# Designing a minibinder against a VRR-NUC domain-containing protein

The target is a VRR-NUC domain-containing protein from Pseudomonadota.

Target sequence: MLEKEIEKYLCDQIKKVGGTCEKFTSPNRRSVPDRLITLPFQPIFFVECKAPKKKPTEAQERDHQRRREMGVHVYVIDSKESVDTLLLYRLPVEGDYAH

Starting binder sequence: SFKKLLERLKSLIRPTSLREAIRINREQFGGFFDEERFLRNIAFFYKNGVISKKQLNEFKREAKKISPKLLEMFEEALKEAEKTEVNQ

Folding the sequences together gives this model.
Amino acid sequence: MLEKEIEKYLCDQIKKVGGTCEKFTSPNRRSVPDRLITLPFQPIFFVECKAPKKKPTEAQERDHQRRREMGVHVYVIDSKESVDTLLLYRLPVEGDYAH
Amino acid sequence: SFKKLLERLKSLIRPTSLREAIRINREQFGGFFDEERFLRNIAFFYKNGVISKKQLNEFKREAKKISPKLLEMFEEALKEAEKTEVNQ
């Protein structure tokens, strides 16, 4: 299973639930998360896509940690199961749509 | 609109193992969520028809195998989800 296939699965699932899955780039930084995700009634978050059992590079890990220390959510996915798990945590539940 | 979102989710959510969900959160998601939050979300999605009774029973069996405390938390989450339906 290729990283691109997992990324496609992520974006397909996000779109089906009414979200957006945009490629994220920064003109000043190379090791930024792959995707910026918006879901209904939820704050935005970032996702780094990897091939199965692959880990972020050292540069990516430093970028993720910097963002996490500021309270920004960055998730690493490497399988369809990790995408499904992310959705179970992040999809809106009772009270969320009041935002 | 929120009910429309829930209807779209019914065929999209695949069962995931509770053990794997905990591992993924700890190892890949930065540990942003705890087990209680996951169980509350599962109870909510079951109550709203997103997760089937079969999937719910699989989660209960898995929680029991992990620890009696985790199953107890799940039972409490399910009770709370039922109270919410009565008020809305």

Every structure and outcome here is a computed prediction, untested by experiment.

## The target's strand from V74 to I77

Step 1 makes the binder substitutions Q28->F, F32->L and Q88->A. In this model, they appear to leave the binder worse at binding, and the starting design stays. Binder Q28, in helix 2, uses its amide to hydrogen-bond to target D78 and the backbone of V76. Phenylalanine keeps the backbone pairing with V76 but cannot make those side-chain bonds, a plausible cost. Binder L32 retains the old packing, and position 88 hardly participates.

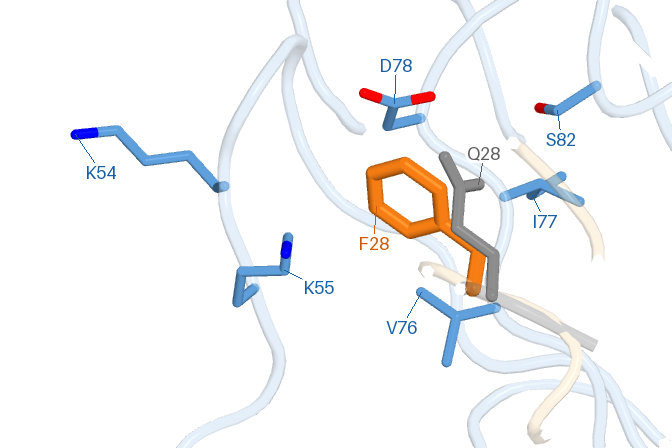
Q28->F beside target K55, V76 and D78, with the old side chain gray, the new one orange and target residues blue. In every panel, a dashed line is a polar contact in that particular model; the description keeps to bonds found in a majority of the models.

Step 2 combines R8->E, Q28->L, F33->I and N41->Y. Our model estimates that they greatly diminish binding, and they are dropped. No reliable bound arrangement emerges, so new contacts cannot be read. The set removes two bonding amides, binder Q28 and N41, the latter reaching from helix 3 to the backbone of target L88 and Y89. Either loss could matter.

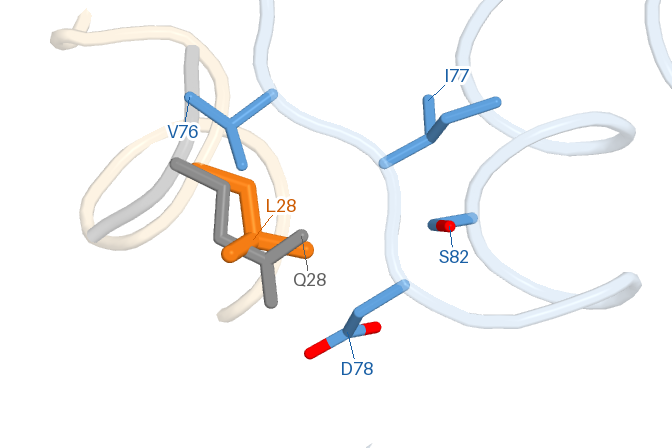
Q28->L beside target V76, I77 and D78.

Step 3 introduces L12->V, T16->P, F32->Q and F38->L. With these, the modelled complex seems far more tightly bound, and all four are carried forward. In a binder loop, F32 only rested against target R68, H73 and Y75; glutamine hydrogen-bonds to R68 and the backbone of V72 and V74. Binder V12 adds target V17, P16 trades hydrogen bonds for packing on target E81, T85 and L88, and L38 keeps its predecessor's partners. The credit belongs to the group.

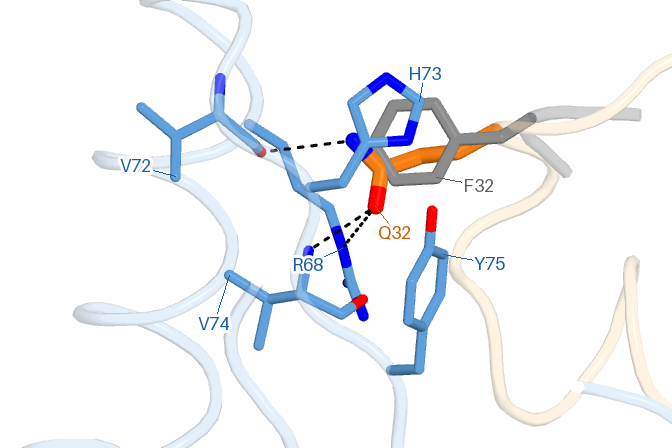
F32->Q beside target R68, V72, H73 and V74.

## The hydrophobic surface around target L91

Step 4 makes A21->S and F45->L. The variant's predicted grip is tighter than before, and it becomes the best design so far. Binder position 45, in helix 3, moves its contact from target L88 to L91, while S21 keeps the same backbone bond to target Y89. The smaller leucine may let neighbouring helix 1 settle, since binder L5 and L9 gain target V93 and P92, respectively.

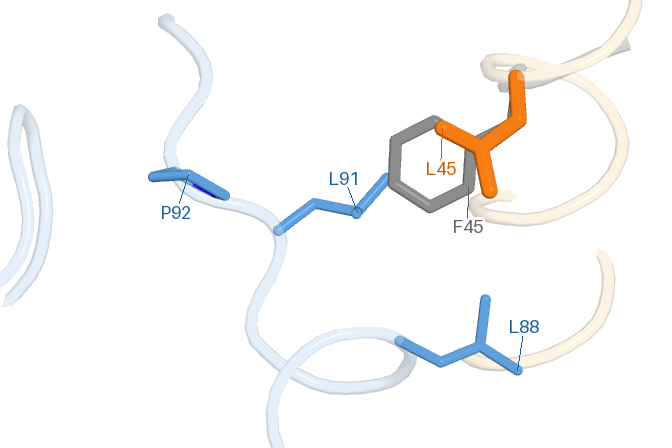
F45->L beside target L88, L91 and P92.

Step 5 tries L9->A, R14->E and L45->F. The computed affinity declines sharply, and none is kept. Alanine is too short to maintain binder L9's packing on target P92, and E14 brings a negative charge near target D84. Binder F45 reaches target L88, L91 and V93, but broader contact there evidently does not rescue the combination.

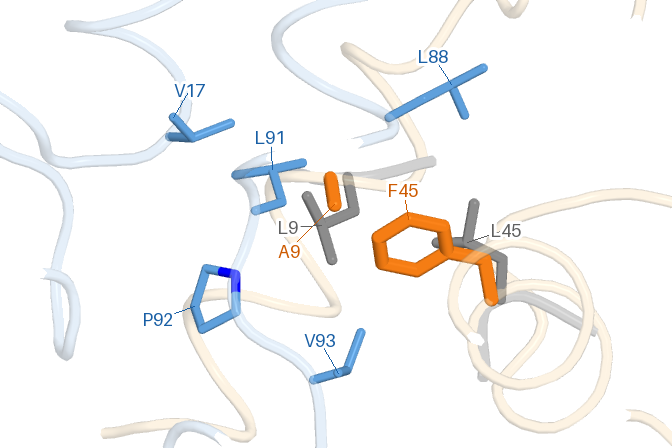
L45->F and L9->A beside target V17, L88, L91, P92 and V93.

Step 6 alters helix 1 with L5->F and R8->K. In this model, the pair leaves the binder much worse at binding and is discarded. Binder F5 gives up target V93 for V17 and P40, and K8 leans on target V17. Binder L9 and F44 lose target P92 and L91, respectively, suggesting that the bulky ring disturbs nearby packing.

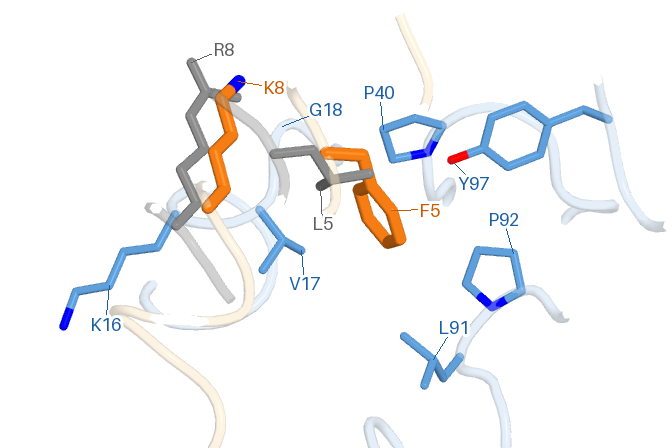
L5->F and R8->K beside target V17, P40 and P92.

## The binder's loops and their flanking helices

Step 7 brings V12->L, P16->V and Q28->M. Our model estimates a large loss of binding, so the best design so far stands. Binder L12 keeps only target K16, losing Q13 and V17, and binder V16 keeps only target D84. Methionine at 28 packs along target V76 to D78 without the amide's hydrogen bonds. All three sites give something up, and any could contribute.

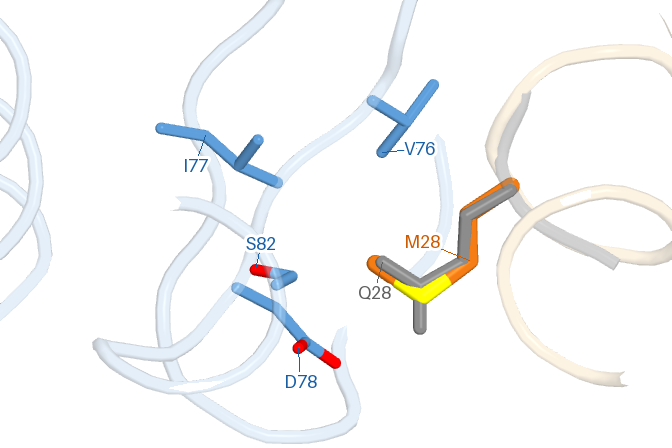
Q28->M beside target V76, I77 and D78.

Step 8 makes R14->I, Q32->M and R37->I. The predicted complex seems far more loosely bound, and the set is rejected. The model cannot place the binder with confidence. Binder Q32's hydrogen bonds and R37's bond to the backbone of target Y89 are removed, but so is polarity at three sites at once, leaving the cause unresolved.

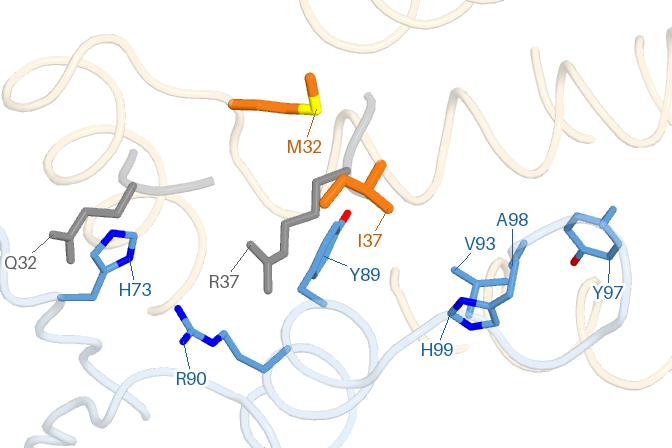
R37->I and Q32->M beside target H73, Y89, R90 and Y97.

Step 9 combines I13->L, N25->M and R37->V. The modelled grip is tighter than before, and all three join the best design so far. Binder R37, in helix 3, bonded to the backbone of target Y89 but sat near the positive R90. Valine packs on Y89 without that charge, which may relieve repulsion. Binder L13 and M25 keep target L87 and Y89, respectively, and binder R8 gains a hydrogen bond to the backbone of target K16.

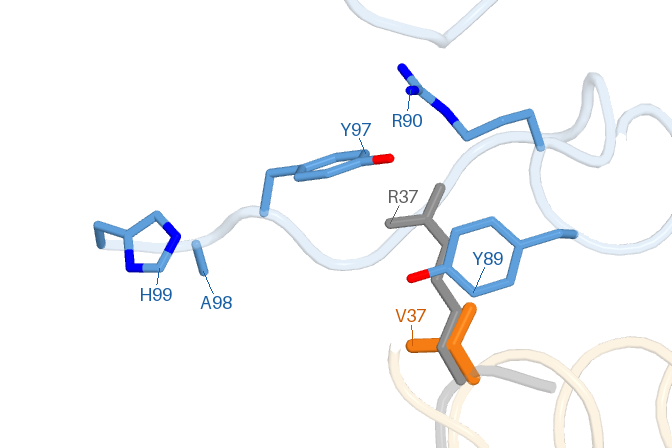
R37->V beside target Y89, R90 and Y97.

Step 10 tests R8->K, L13->Q, Q28->M and F33->L. Predicted affinity falls steeply, and the four are dropped. No trustworthy complex forms in the model. Binder R8's reach to target K16, L13's hydrophobic contact with target L87 and Q28's side-chain bonds are all put at risk, so no single cause can be assigned.

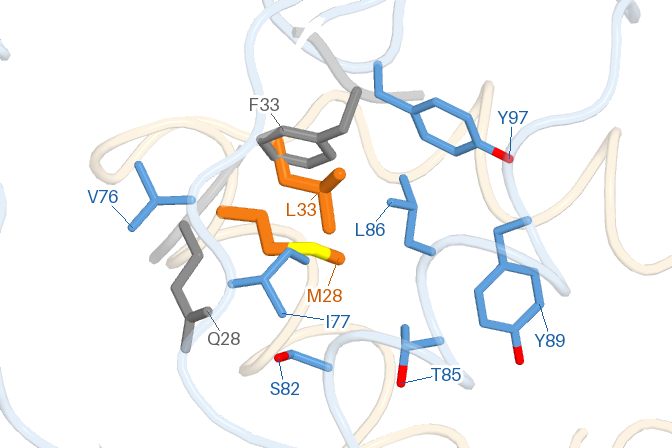
Q28->M and F33->L beside target V76, I77, L86 and Y89.

Step 11 places β-branched residues in the loops with L13->V, F29->I and F33->I. In this model, the binder appears much worse at binding, and none is retained. The ring of binder F29 spans target Y75, T85, L86 and Y89, bridging strand and helix; of these, isoleucine reaches only Y75. Binder V13 falls short of target L87, while position 33 remains marginal. Lost hydrophobic packing is a likely explanation.

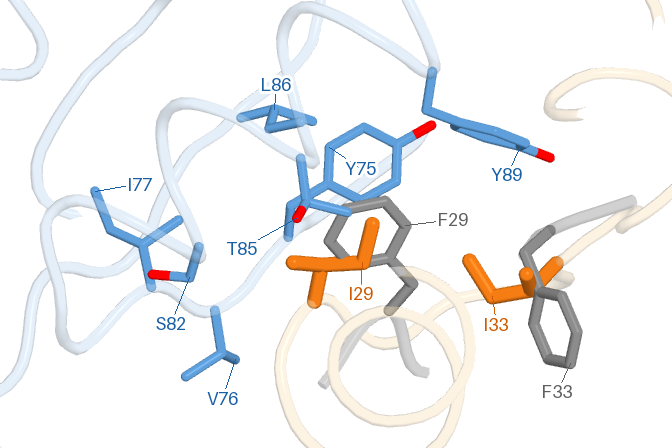
F29->I and F33->I beside target Y75, T85, L86 and Y89.

Step 12 makes R14->Q, F33->L, V37->A and L45->K. Our model estimates that binding is greatly diminished, and the set is discarded. Binder K45 hydrogen-bonds to the backbone of target L88 and L91, but placing a charge among leucines may cost more in shed water than those bonds repay. Binder A37 still touches target Y89, and positions 14 and 33 had little contact to lose.

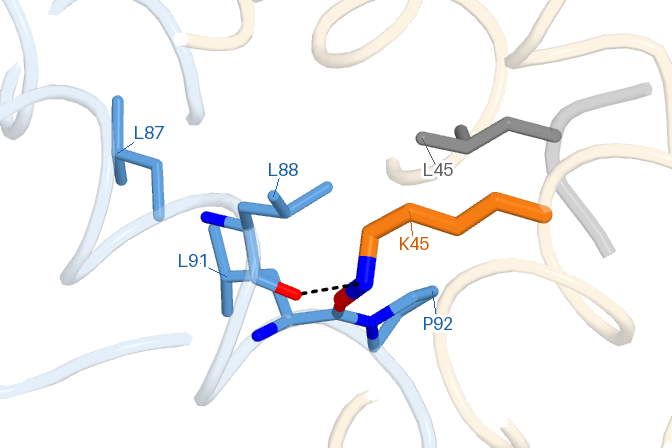
L45->K beside target L88, L91 and P92.

Step 13 introduces L13->Y, Q28->M and Q32->S. The computed complex seems much more loosely bound, so the best design so far is unchanged. Binder Y13 gains hydrogen bonds to the backbone of target D84 and L88. However, binder M28 loses every hydrogen bond at its position, including the backbone pairing with target V76, and S32 makes no lasting contact. This step cannot separate those losses.

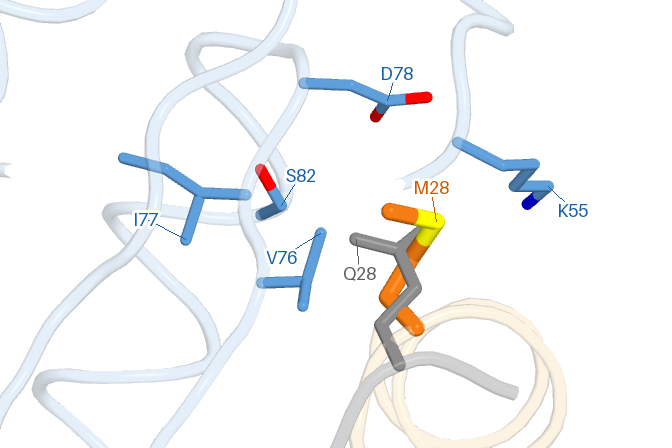
Q28->M beside target V76, I77 and D78.

Step 14 pairs R14->I with L38->A. The predicted grip is far looser than before, and neither is kept. Binder L38, in helix 3, lies against target L88 and Y89; alanine keeps only Y89, and the binder shifts on the target. Since position 14 only grazes the target, an unfilled space at 38 is the more apparent explanation, though it is not isolated.

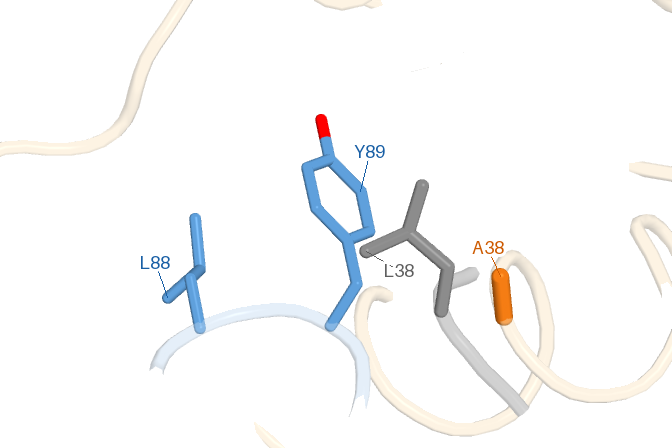
L38->A beside target L88 and Y89.

## Target R68 and the helix from E81 to Y89

Step 15 makes L9->F and Q32->I. The modelled affinity declines, and both are dropped. Binder I32 still packs on target R68 and H73 but offers no polar group to bond there. Binder F9 adds target V17, while neighbouring binder R8 loses its hold on target K16. Either the disturbed helix 1 or the nonpolar side chain at 32 could be responsible.

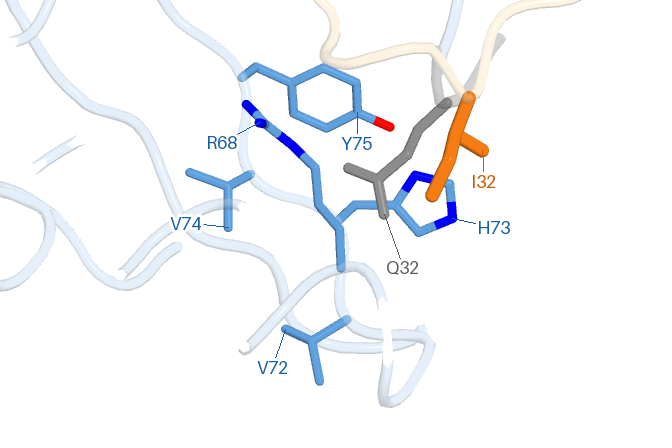
Q32->I beside target R68, V72, H73 and V74.

Step 16 tries P16->Q and G30->W. In this model, they leave the binder worse at binding and are not retained. Binder Q16 exchanges proline's packing on target E81 and D84 for a hydrogen bond to T85, and W30 lies against target R68. Proline restricts a backbone and glycine permits unusual turns, so replacing them may unsettle the loops despite the new contacts.

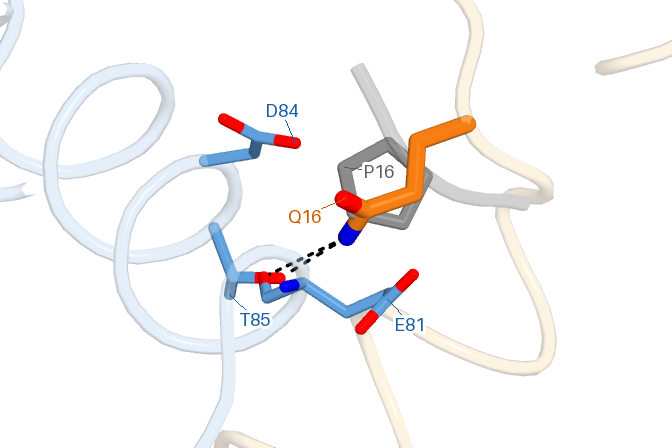
P16->Q beside target E81, D84 and T85.

Step 17 combines L13->G, I24->A and L45->F. Our model estimates much weaker binding, and the set is rejected. No dependable binding geometry is found. Glycine removes the binder side chain that met target L87, and alanine shortens the helix 2 residue covering target E81, S82 and T85. Thinner packing is a reasonable suspect, although the larger ring at 45 may contribute.

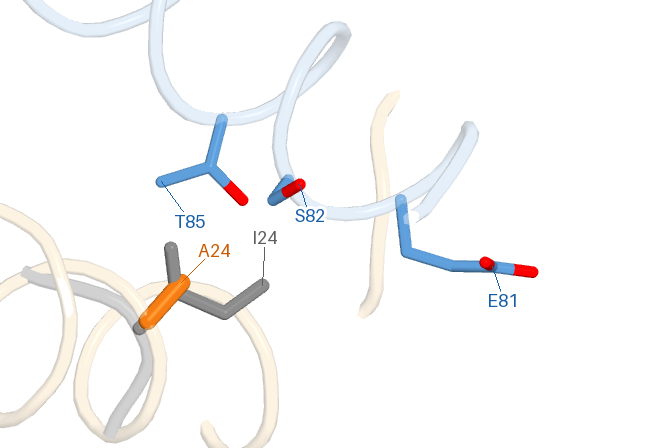
I24->A beside target E81, S82 and T85.

Step 18 makes I24->A, Q28->H, F29->D and Q32->G. The predicted complex seems far more loosely bound, and none is carried forward. Binder H28 preserves a hydrogen bond to target D78, but D29 loses target T85, L86 and Y89, where a carboxylate is a poor replacement for a hydrophobic ring. Binder A24 loses target E81, and G32 has no side chain to bond. As in step 11, losing F29 accompanies a large predicted decline.

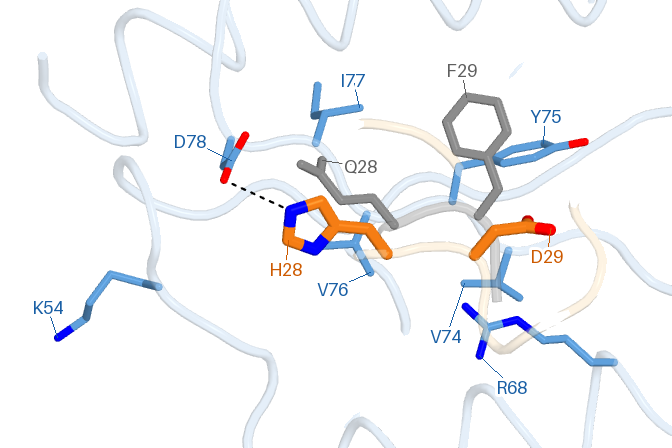
Q28->H and F29->D beside target R68, Y75, V76 and D78.

Step 19 pairs Q32->S with F33->V. The modelled grip is about as tight as before, and the best design so far stays. Binder S32 gives up the contacts with target R68 and V72 to V74, while V33, like F33, only brushes target Y89. Binder Q32's hydrogen bonds therefore appear dispensable here, which cautions against crediting them for step 3 or blaming their loss for other declines.

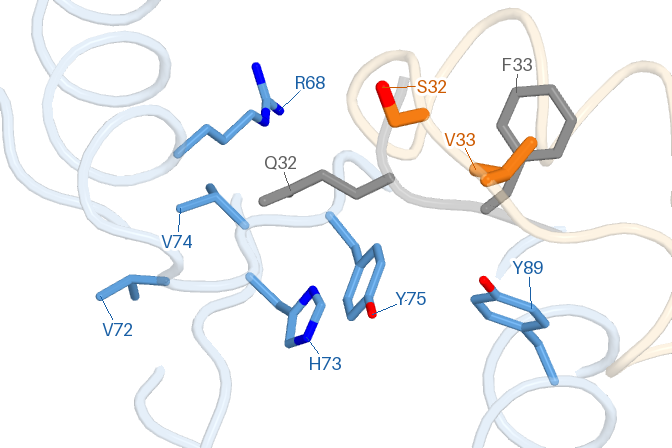
Q32->S and F33->V beside target R68, H73, V74 and Y89.

## The interface as a whole

The best design overall comes from step 9 and includes the substitutions of steps 3 and 4. It is predicted to bind far better than the starting design, with a confidently modelled interface.

Final binder sequence: SFKKLLERLKSVLRPPSLRESIRIMREQFGGQFDEEVLLRNIAFLYKNGVISKKQLNEFKREAKKISPKLLEMFEEALKEAEKTEVNQ

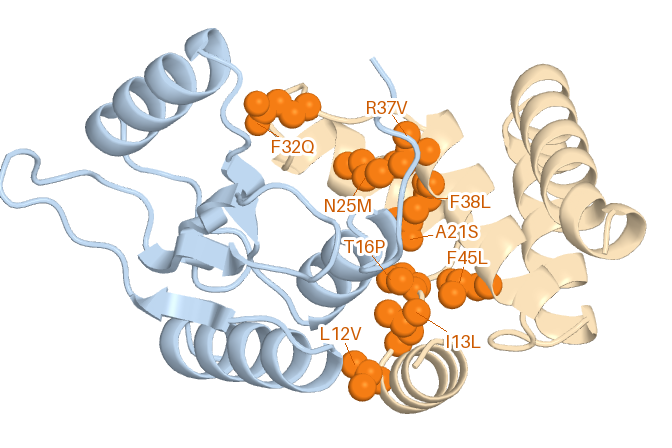
The final complex, with the target pale blue, the binder pale orange and side chains that differ from the start as orange spheres.

The predictions favor a closely fitted hydrophobic surface over target L86 to V93. Binder F29 supplies an aromatic bridge from target Y75 to the helix, and binder L13, M25, V37, L38, I42, F44 and L45 cover target L87, L88, Y89 and L91. Aliphatic binder residues at 5, 9 and 12 extend the surface to target V93, P92 and V17, while binder P16 and I24 fit against the helix near target E81.

Among polar contacts, the predictions favor keeping binder Q28 against target V76 and D78, binder N41 against the backbone of target L88 and Y89, and binder R8 beside target K16. Binder position 32 accepts glutamine or, alongside V33, serine.

They disfavor shrinking the packing residues at binder positions 9, 13, 24, 29 and 38, adding rings at 5 or 9, putting a charge at 29 or 45, and placing like charges beside target D84 or R90. Because every step changes several residues, each preference remains an inference from combinations.